Researcher: The target is a rhodanese domain-containing protein from Eggerthellales: MAAQIVDAQFVRSHIGKLPIIDVRPAELYDEGHIPTAINVCVADFDRYGAEEADEFSKECRRHAFTEECPIIVYCQVGRHAKQACDLLEAEGYQHLYLYLGSFDDWASDPENPIEK

The starting minibinder is: GVLDILSDAQLARLARPFDALMRDDAKYGGDSPTGARMIREVEAELFANPRFRRNFEAEMAKRQ

In silico complex, binder last:
């Protein structure tokens, strides 16, 4: 199933209700992330290739998410979150939500909470 | 899809994030064929929705 595109309002209403995966590098996550988000960095496929992308899938499995579990995925602007969603879809995840604007959009609204 | 249940205001809020993604691709996409394909897939999904197209065009006109 292709990932569903969602906005900041969807994400805000699901904090604490759905798992949120931040696929940015750990340094960016540590500087600020969406509340409750866990960091599972996805390697840029064009830079690192399929072997490094497989590490992302393995790490996601370690968090014990079932394929039926809805998951919100975001990065900085949306590119790597789309990649992450495609990888997870190939692994059988069925209910993926791609936060299109990702952290740049989230941080642009001062009403949105940021966790460190 | 999720786009069909969003209000016009919510669709308008997606316009700027999508524009930012397109600008990122214009800057870095020449060396990122996988990324460029993924962005074209997002673009195709969004612009298949006529309400999104109208809201995107309206939002981009404000920037001019």
């Amino acid at each position: 199933m292709a990932a569903q595109i969602v906005d900041a309002q969807f994400v805000r209403s699901h904090i604490g209700k759905l798992p949120i995966i931040d696929v940015r590098p750990a340094e960016l996550y540590d500087e600020g992330h969406i509340p409750t988000a866990i960091n599972v960095c996805v390697a840029d496929f064009d830079r690192y290739g399929a072997e490094e992308a497989d590490e992302f899938s393995k790490e996601c499995r370690r968090h014990a998410f079932t394929e039926e579990c809805p998951i919100i995925v975001y990065c900085q602007v949306g590119r790597h979150a789309k990649q992450a969603c495609d990888l997870l879809e190939a692994e059988g995840y069925q209910h993926l939500y791609l936060y299109l604007g990702s952290f740049d959009d989230w941080a642009s609204d001062p009403e949105n909470p940021i966790e460190k | 899809g999720v786009l069909d249940i969003l209000s016009d205001a919510q669709l308008a809020r997606l316009a700027r994030p999508f524009d930012a993604l397109m600008r990122d691709d214009a800057k870095y996409g020449g060396d990122s064929p996988t990324g460029a394909r993924m962005i074209r897939e997002v673009e195709a999904e969004l612009f298949a929705n006529p309400r999104f197209r109208r809201n995107f065009e309206a939002e981009m006109a404000k920037r001019q």

Modeller: All structures and binding effects here are computed predictions, not measurements.

Researcher: Does phenylalanine in place of the binder's Leu21 improve binding?

Modeller: Yes, a large predicted improvement. On the first helix, leucine lies against target Val77, Gly78 and Arg79. Phenylalanine gives up Val77, reaches target Lys82 and Leu100, and adds a backbone hydrogen bond to Arg79. Its broad ring probably fills this patch better. This becomes the working design.

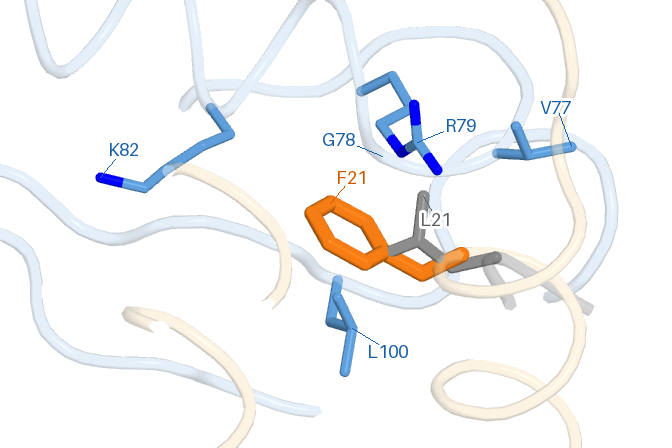
Phenylalanine (orange) in place of Leu21 (gray), with target Val77, Gly78, Arg79, Lys82 and Leu100 (blue). These views use one predicted model apiece and draw its polar contacts as dashes; the text counts only contacts that most of the models share.

Researcher: Is tryptophan in place of Lys27, with leucine in place of Glu45, worth pursuing?

Modeller: No, it is predicted to bind worse. Loop position 27 trades a salt bridge with target Asp46 for packing against target His80, while position 45 still meets target Ile5. Losing the charge pair may hurt, but neither edit is isolated.

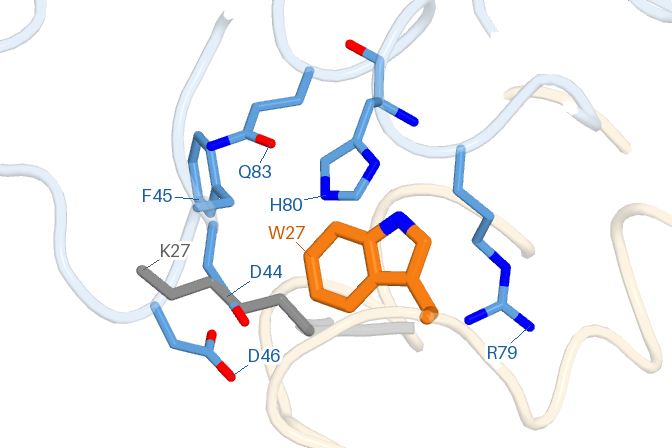
Tryptophan in place of Lys27, overlaid near target Asp44, Asp46 and His80.

Researcher: What's the verdict on tyrosine in place of Ile39 and glutamate in place of Leu46?

Modeller: Unfavourable, with much weaker predicted binding. These second-helix residues originally rest against target Arg79 and Ile5, respectively. The design cannot be placed reliably, so crowding, or a charge beside nonpolar Ile5, are only possible causes.

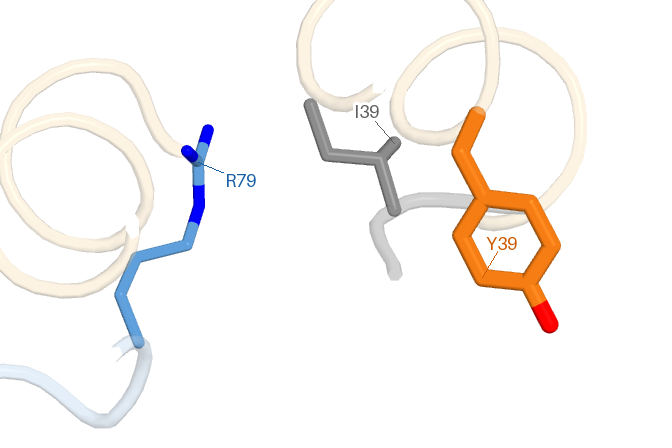
Tyrosine in place of Ile39, laid onto the earlier pose beside target Arg79.

Researcher: Rate glutamate in place of Val2 as positive, negative or null for affinity.

Modeller: Strongly negative, by prediction. Near the binder's N-terminus, valine packs against target Val6 and Phe10 and makes a backbone hydrogen bond to Gln4. Glutamate only grazes Gln4, suggesting that a carboxylate suits this hydrophobic patch poorly.

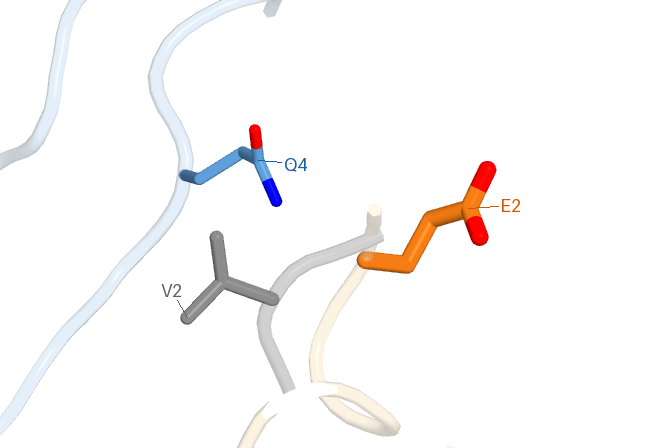
Glutamate in place of Val2, overlaid beside target Gln4.

Researcher: Which way does glutamine in place of Glu45 shift affinity?

Modeller: Neither way; predicted affinity is about the same. The amide keeps the packing against target Ile5 and hydrogen-bonds to the backbone of Ala3 and Ile5. However, binder Lys27 loses its salt bridge to target Asp46, perhaps offsetting that. The working design keeps Glu45.

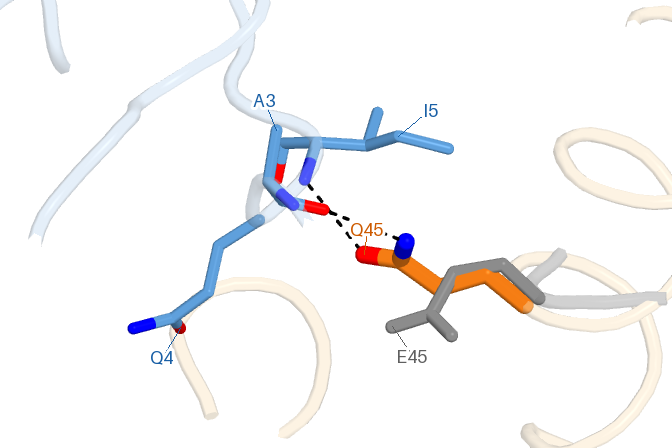
Glutamine in place of Glu45, with target Ala3, Gln4 and Ile5.

Researcher: Do lysine in place of Gly1 and methionine in place of Val2 bring an improvement?

Modeller: No; modelled binding is neither better nor worse, so neither is kept. Lysine, like glycine, hardly meets target Gln4. Methionine preserves valine's contacts and adds packing against target Gln4 and Tyr97, so another hydrophobic residue seems tolerable here.

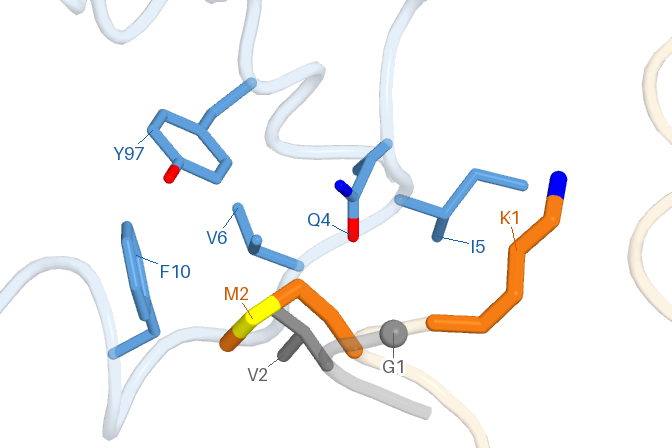
Lysine and methionine in place of Gly1 and Val2, with target Gln4, Val6, Phe10 and Tyr97.

Researcher: Is leucine in place of Glu41 worth pursuing?

Modeller: No, predicted binding is far worse. On the second helix, Glu41 forms a salt bridge with target Lys82, though it sits near the like charge of target Asp86. The leucine design has no dependable pose; I infer that the attraction outweighs the repulsion.

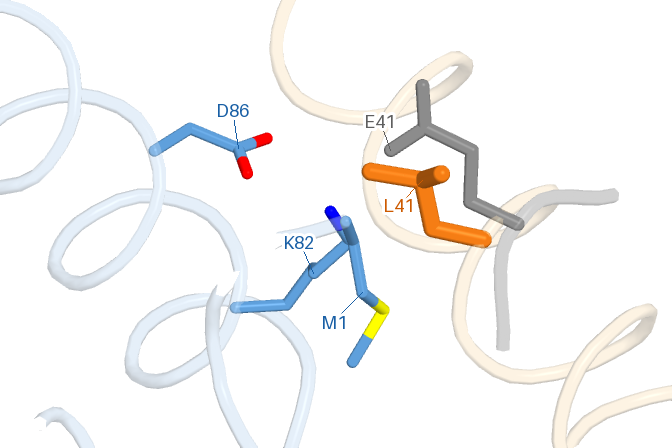
Leucine in place of Glu41, laid onto the earlier pose near target Lys82 and Asp86.

Researcher: What's the verdict on tyrosines in place of Gly30 and Val42?

Modeller: Very unfavourable for predicted binding. Gly30, in the loop, skims target Arg79, while Val42 sits against target Lys82. Bulky rings might strain the loop or crowd the helix, but no trustworthy pose shows either.

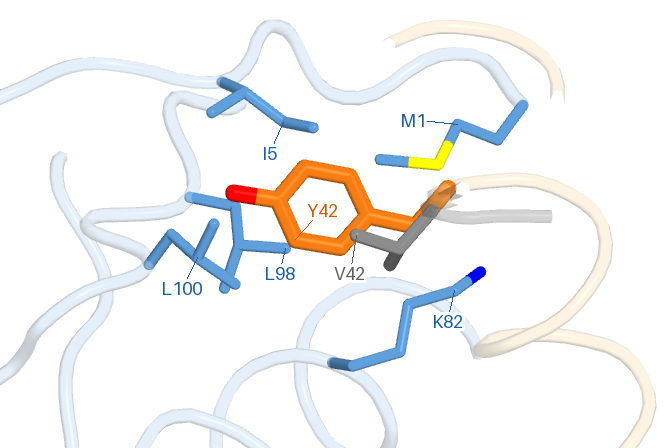
Tyrosine in place of Val42, laid onto the earlier pose near target Ile5, Lys82 and Leu100.

Researcher: How do you rate glutamines in place of Leu6 and Glu41?

Modeller: Strongly negative for expected affinity. Position 6 loses its packing against target Asp7. Gln41 still touches target Lys82 but, being neutral, forms no salt bridge. The binder also shifts, pulling its Val2 off target Val6 and Phe10. Either edit could contribute.

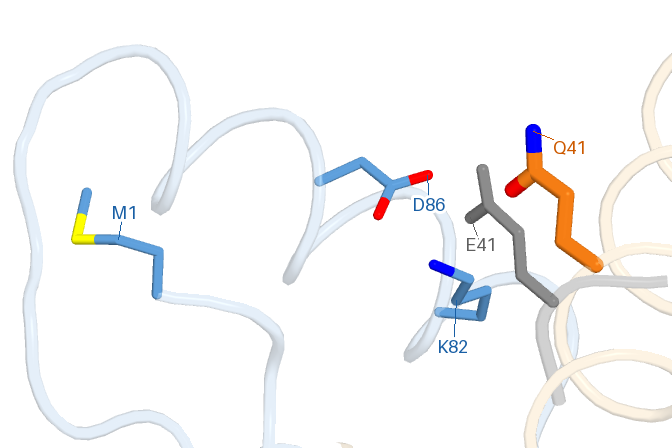
Glutamine in place of Glu41, with target Lys82 and Asp86.

Researcher: Where does affinity go with threonine in place of Asp24 and alanine in place of Glu41?

Modeller: Sharply downward, in the prediction. Loop residue Asp24 lies against target Val77 and Arg79, with a backbone hydrogen bond to the latter; threonine scarcely reaches Arg79. Alanine, short and uncharged, loses the salt bridge to target Lys82.

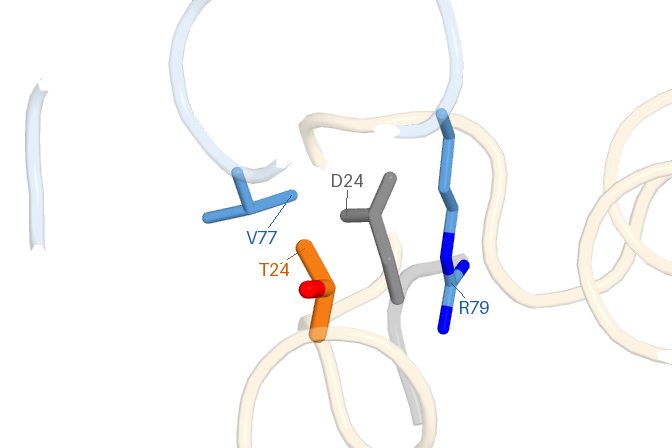
Threonine in place of Asp24, with target Val77 and Arg79.

Researcher: Is lysine in place of Leu14, with tryptophan in place of Met22, an improvement?

Modeller: No, a large predicted regression. On the first helix, Leu14 touches target Asp7, and Met22 makes a backbone hydrogen bond to target Arg79. Lysine might seem a natural partner for Asp7, but no reliable pose emerges, leaving the cause unclear.

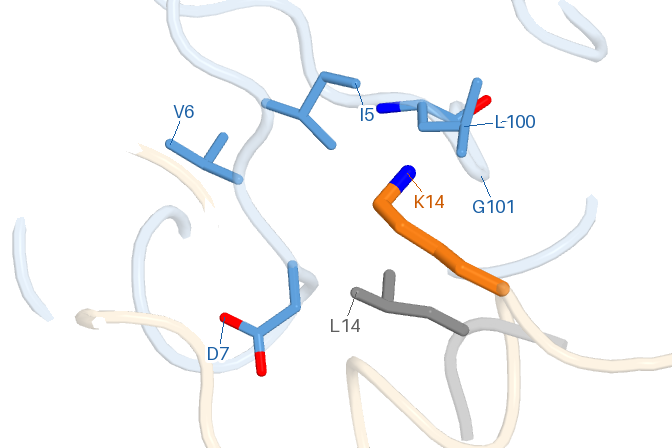
Lysine in place of Leu14, laid onto the earlier pose near target Ile5, Asp7 and Leu100.

Researcher: Is isoleucine in place of Tyr28 worth taking further?

Modeller: No, it is expected to bind worse. This loop position keeps its backbone hydrogen bond to target Arg79 and gains packing against Arg79 and His80. But tyrosine's packing and hydrogen bond with target Gln83 disappear, plausibly because isoleucine lacks its reach and hydroxyl.

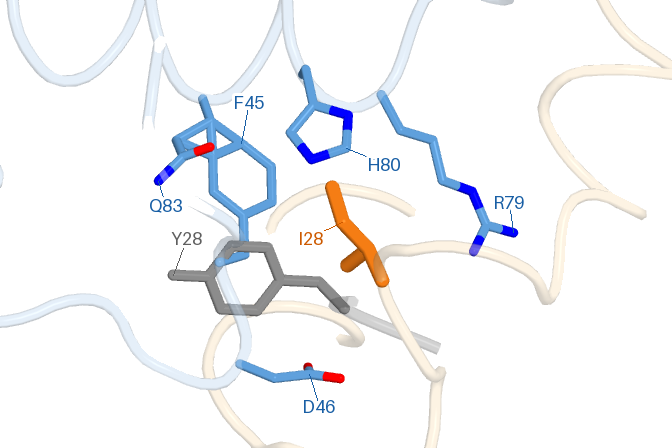
Isoleucine in place of Tyr28, with target Arg79, His80 and Gln83.

Researcher: What's the verdict on methionine in place of Gly1 and glutamine in place of Gly30?

Modeller: Favourable: predicted binding improves. Binder Met1 gains a backbone hydrogen bond to target Gln4, while Gln30, like glycine, only brushes target Arg79. A better-anchored terminus may help, though the edits' effects cannot be separated. Both join Phe21 in the working design.

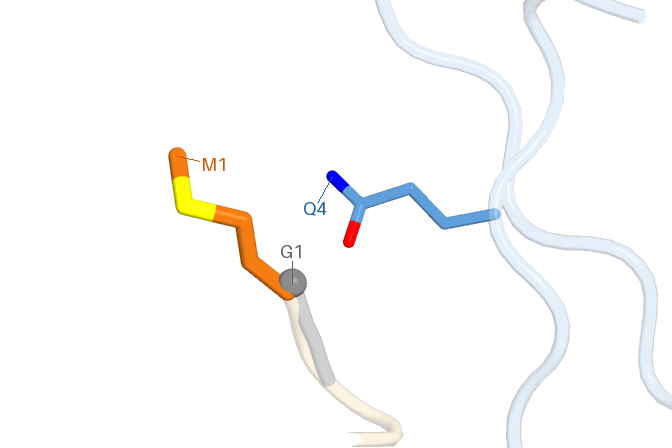
Methionine in place of Gly1, with target Gln4.

Researcher: Rate methionine in place of Phe21 together with arginine in place of Glu45.

Modeller: Strongly negative, as modelled. Methionine keeps target Gly78 and Leu100 but loses Arg79 and Lys82. Arg45 stays against target Ile5 and hydrogen-bonds to the Ala3 backbone, while binder Val2 loses its hold. A flexible chain may replace the ring poorly, but arginine could share the blame.

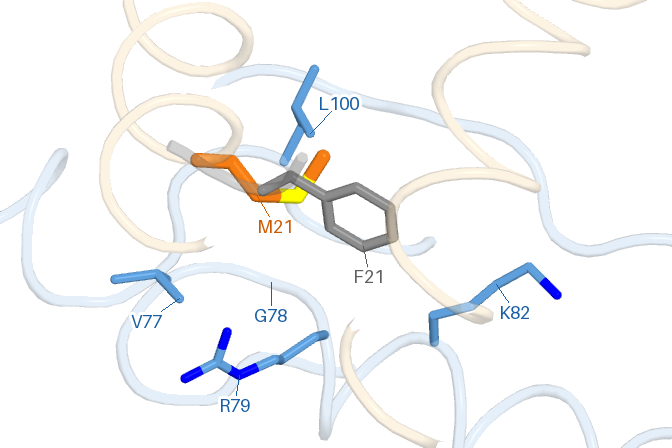
Methionine in place of Phe21, with target Gly78, Arg79, Lys82 and Leu100.

Researcher: Predict the direction for lysine in place of Arg16 and threonine in place of Val42.

Modeller: Downward; computed affinity drops steeply. Arg16 hardly contacts target Ser108, whereas Val42 now nestles against target Lys82 and Leu100. Burying threonine's hydroxyl there could be costly, but the pose is too uncertain to tell.

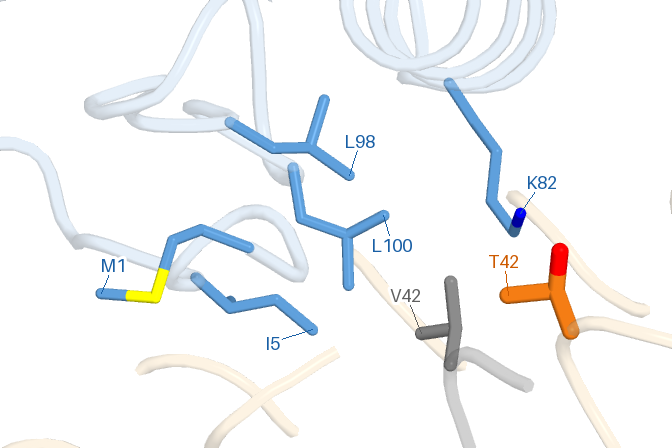
Threonine in place of Val42, with target Ile5, Lys82 and Leu100.

Researcher: Does lysine in place of Leu14, with methionine in place of Phe21, improve binding?

Modeller: No, a large regression is predicted, without a credible pose. The design gives up both the leucine beside target Asp7 and the ring spanning target Gly78, Arg79, Lys82 and Leu100. Each edit also appears in another weakened design, but never alone.

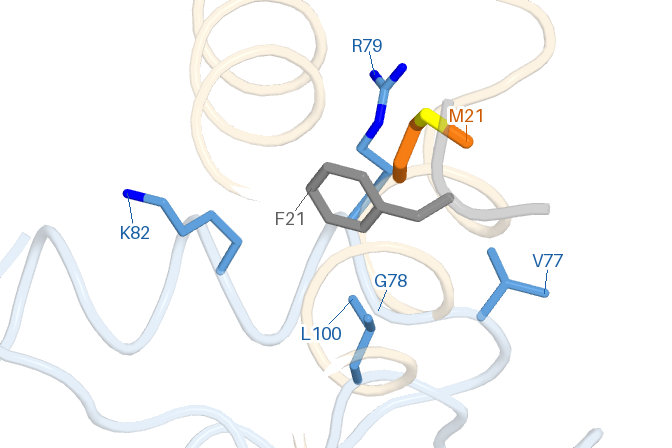
Methionine in place of Phe21, laid onto the earlier pose near target Arg79, Lys82 and Leu100.

Researcher: Is glycine in place of Met1, with leucine in place of Phe21, worth pursuing?

Modeller: No, modelled binding is far worse. Glycine loses the backbone hydrogen bond to target Gln4, and leucine regains target Val77 but lets go of Lys82 and Leu100. That agrees with the earlier gain from phenylalanine alone.

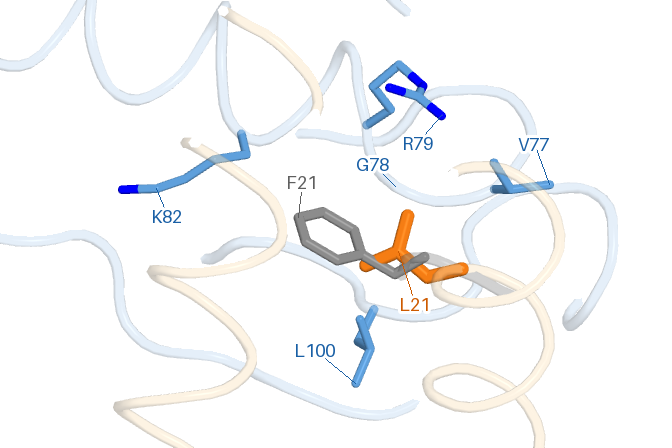
Leucine in place of Phe21, with target Val77, Arg79, Lys82 and Leu100.

Researcher: What's the verdict on asparagine in place of Pro17 and glutamine in place of Glu45?

Modeller: Favourable, with better predicted binding, so both are kept. On the first helix, proline rests against target Leu100 and Gly101; asparagine keeps Gly101 and hydrogen-bonds to target Asp105, which also gains a salt bridge from binder Arg13. Gln45 again bonds to the target backbone at Ala3 and Ile5. Its earlier neutral result hints that Asn17 or the pairing matters, though the working design has since changed.

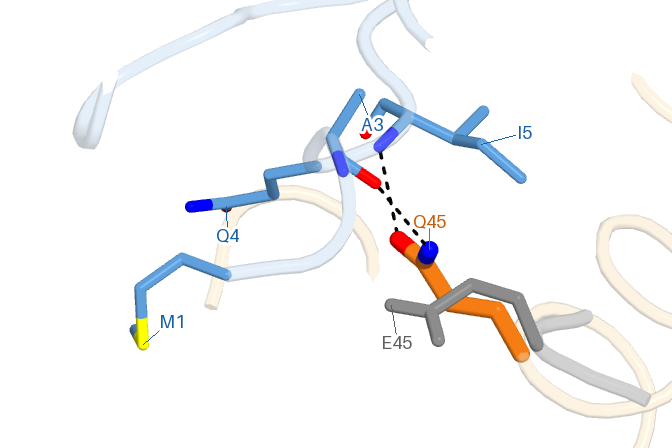
Glutamine in place of Glu45, with target Ala3, Gln4 and Ile5.

Researcher: Which design is best overall?

Modeller: This last one, carrying Met1, Asn17, Phe21, Gln30 and Gln45. It has a confidently modelled interface and is predicted to bind far better than the start: MVLDILSDAQLARLARNFDAFMRDDAKYGQDSPTGARMIREVEAQLFANPRFRRNFEAEMAKRQ

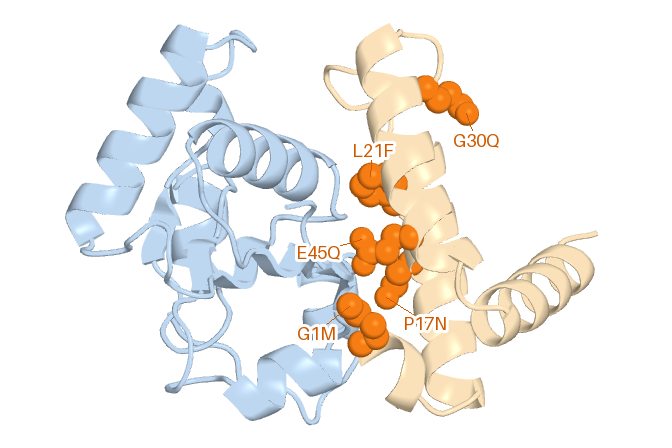
The final complex, with target in pale blue, binder in pale orange and changed side chains as orange spheres.

Researcher: What does this target want from a binder?

Modeller: Most clearly, the predictions favour an aromatic ring at binder position 21, spanning target Gly78, Arg79, Lys82 and Leu100. Single edits also support a hydrophobic residue at position 2 against target Val6 and Phe10, glutamate at 41 facing target Lys82, and tyrosine over isoleucine at 28.

Paired edits suggest, less firmly, methionine at binder position 1 with glutamine at 30, and amides at 17 and 45 to meet target Asp105 and the target's N-terminal backbone. They also favour retaining the binder's Asp24 and Lys27 and its aliphatic side chains at 6, 14, 39, 42 and 46. Above all, the predictions argue against putting a negative charge at position 2, removing the one at 41, or giving up the ring at 21.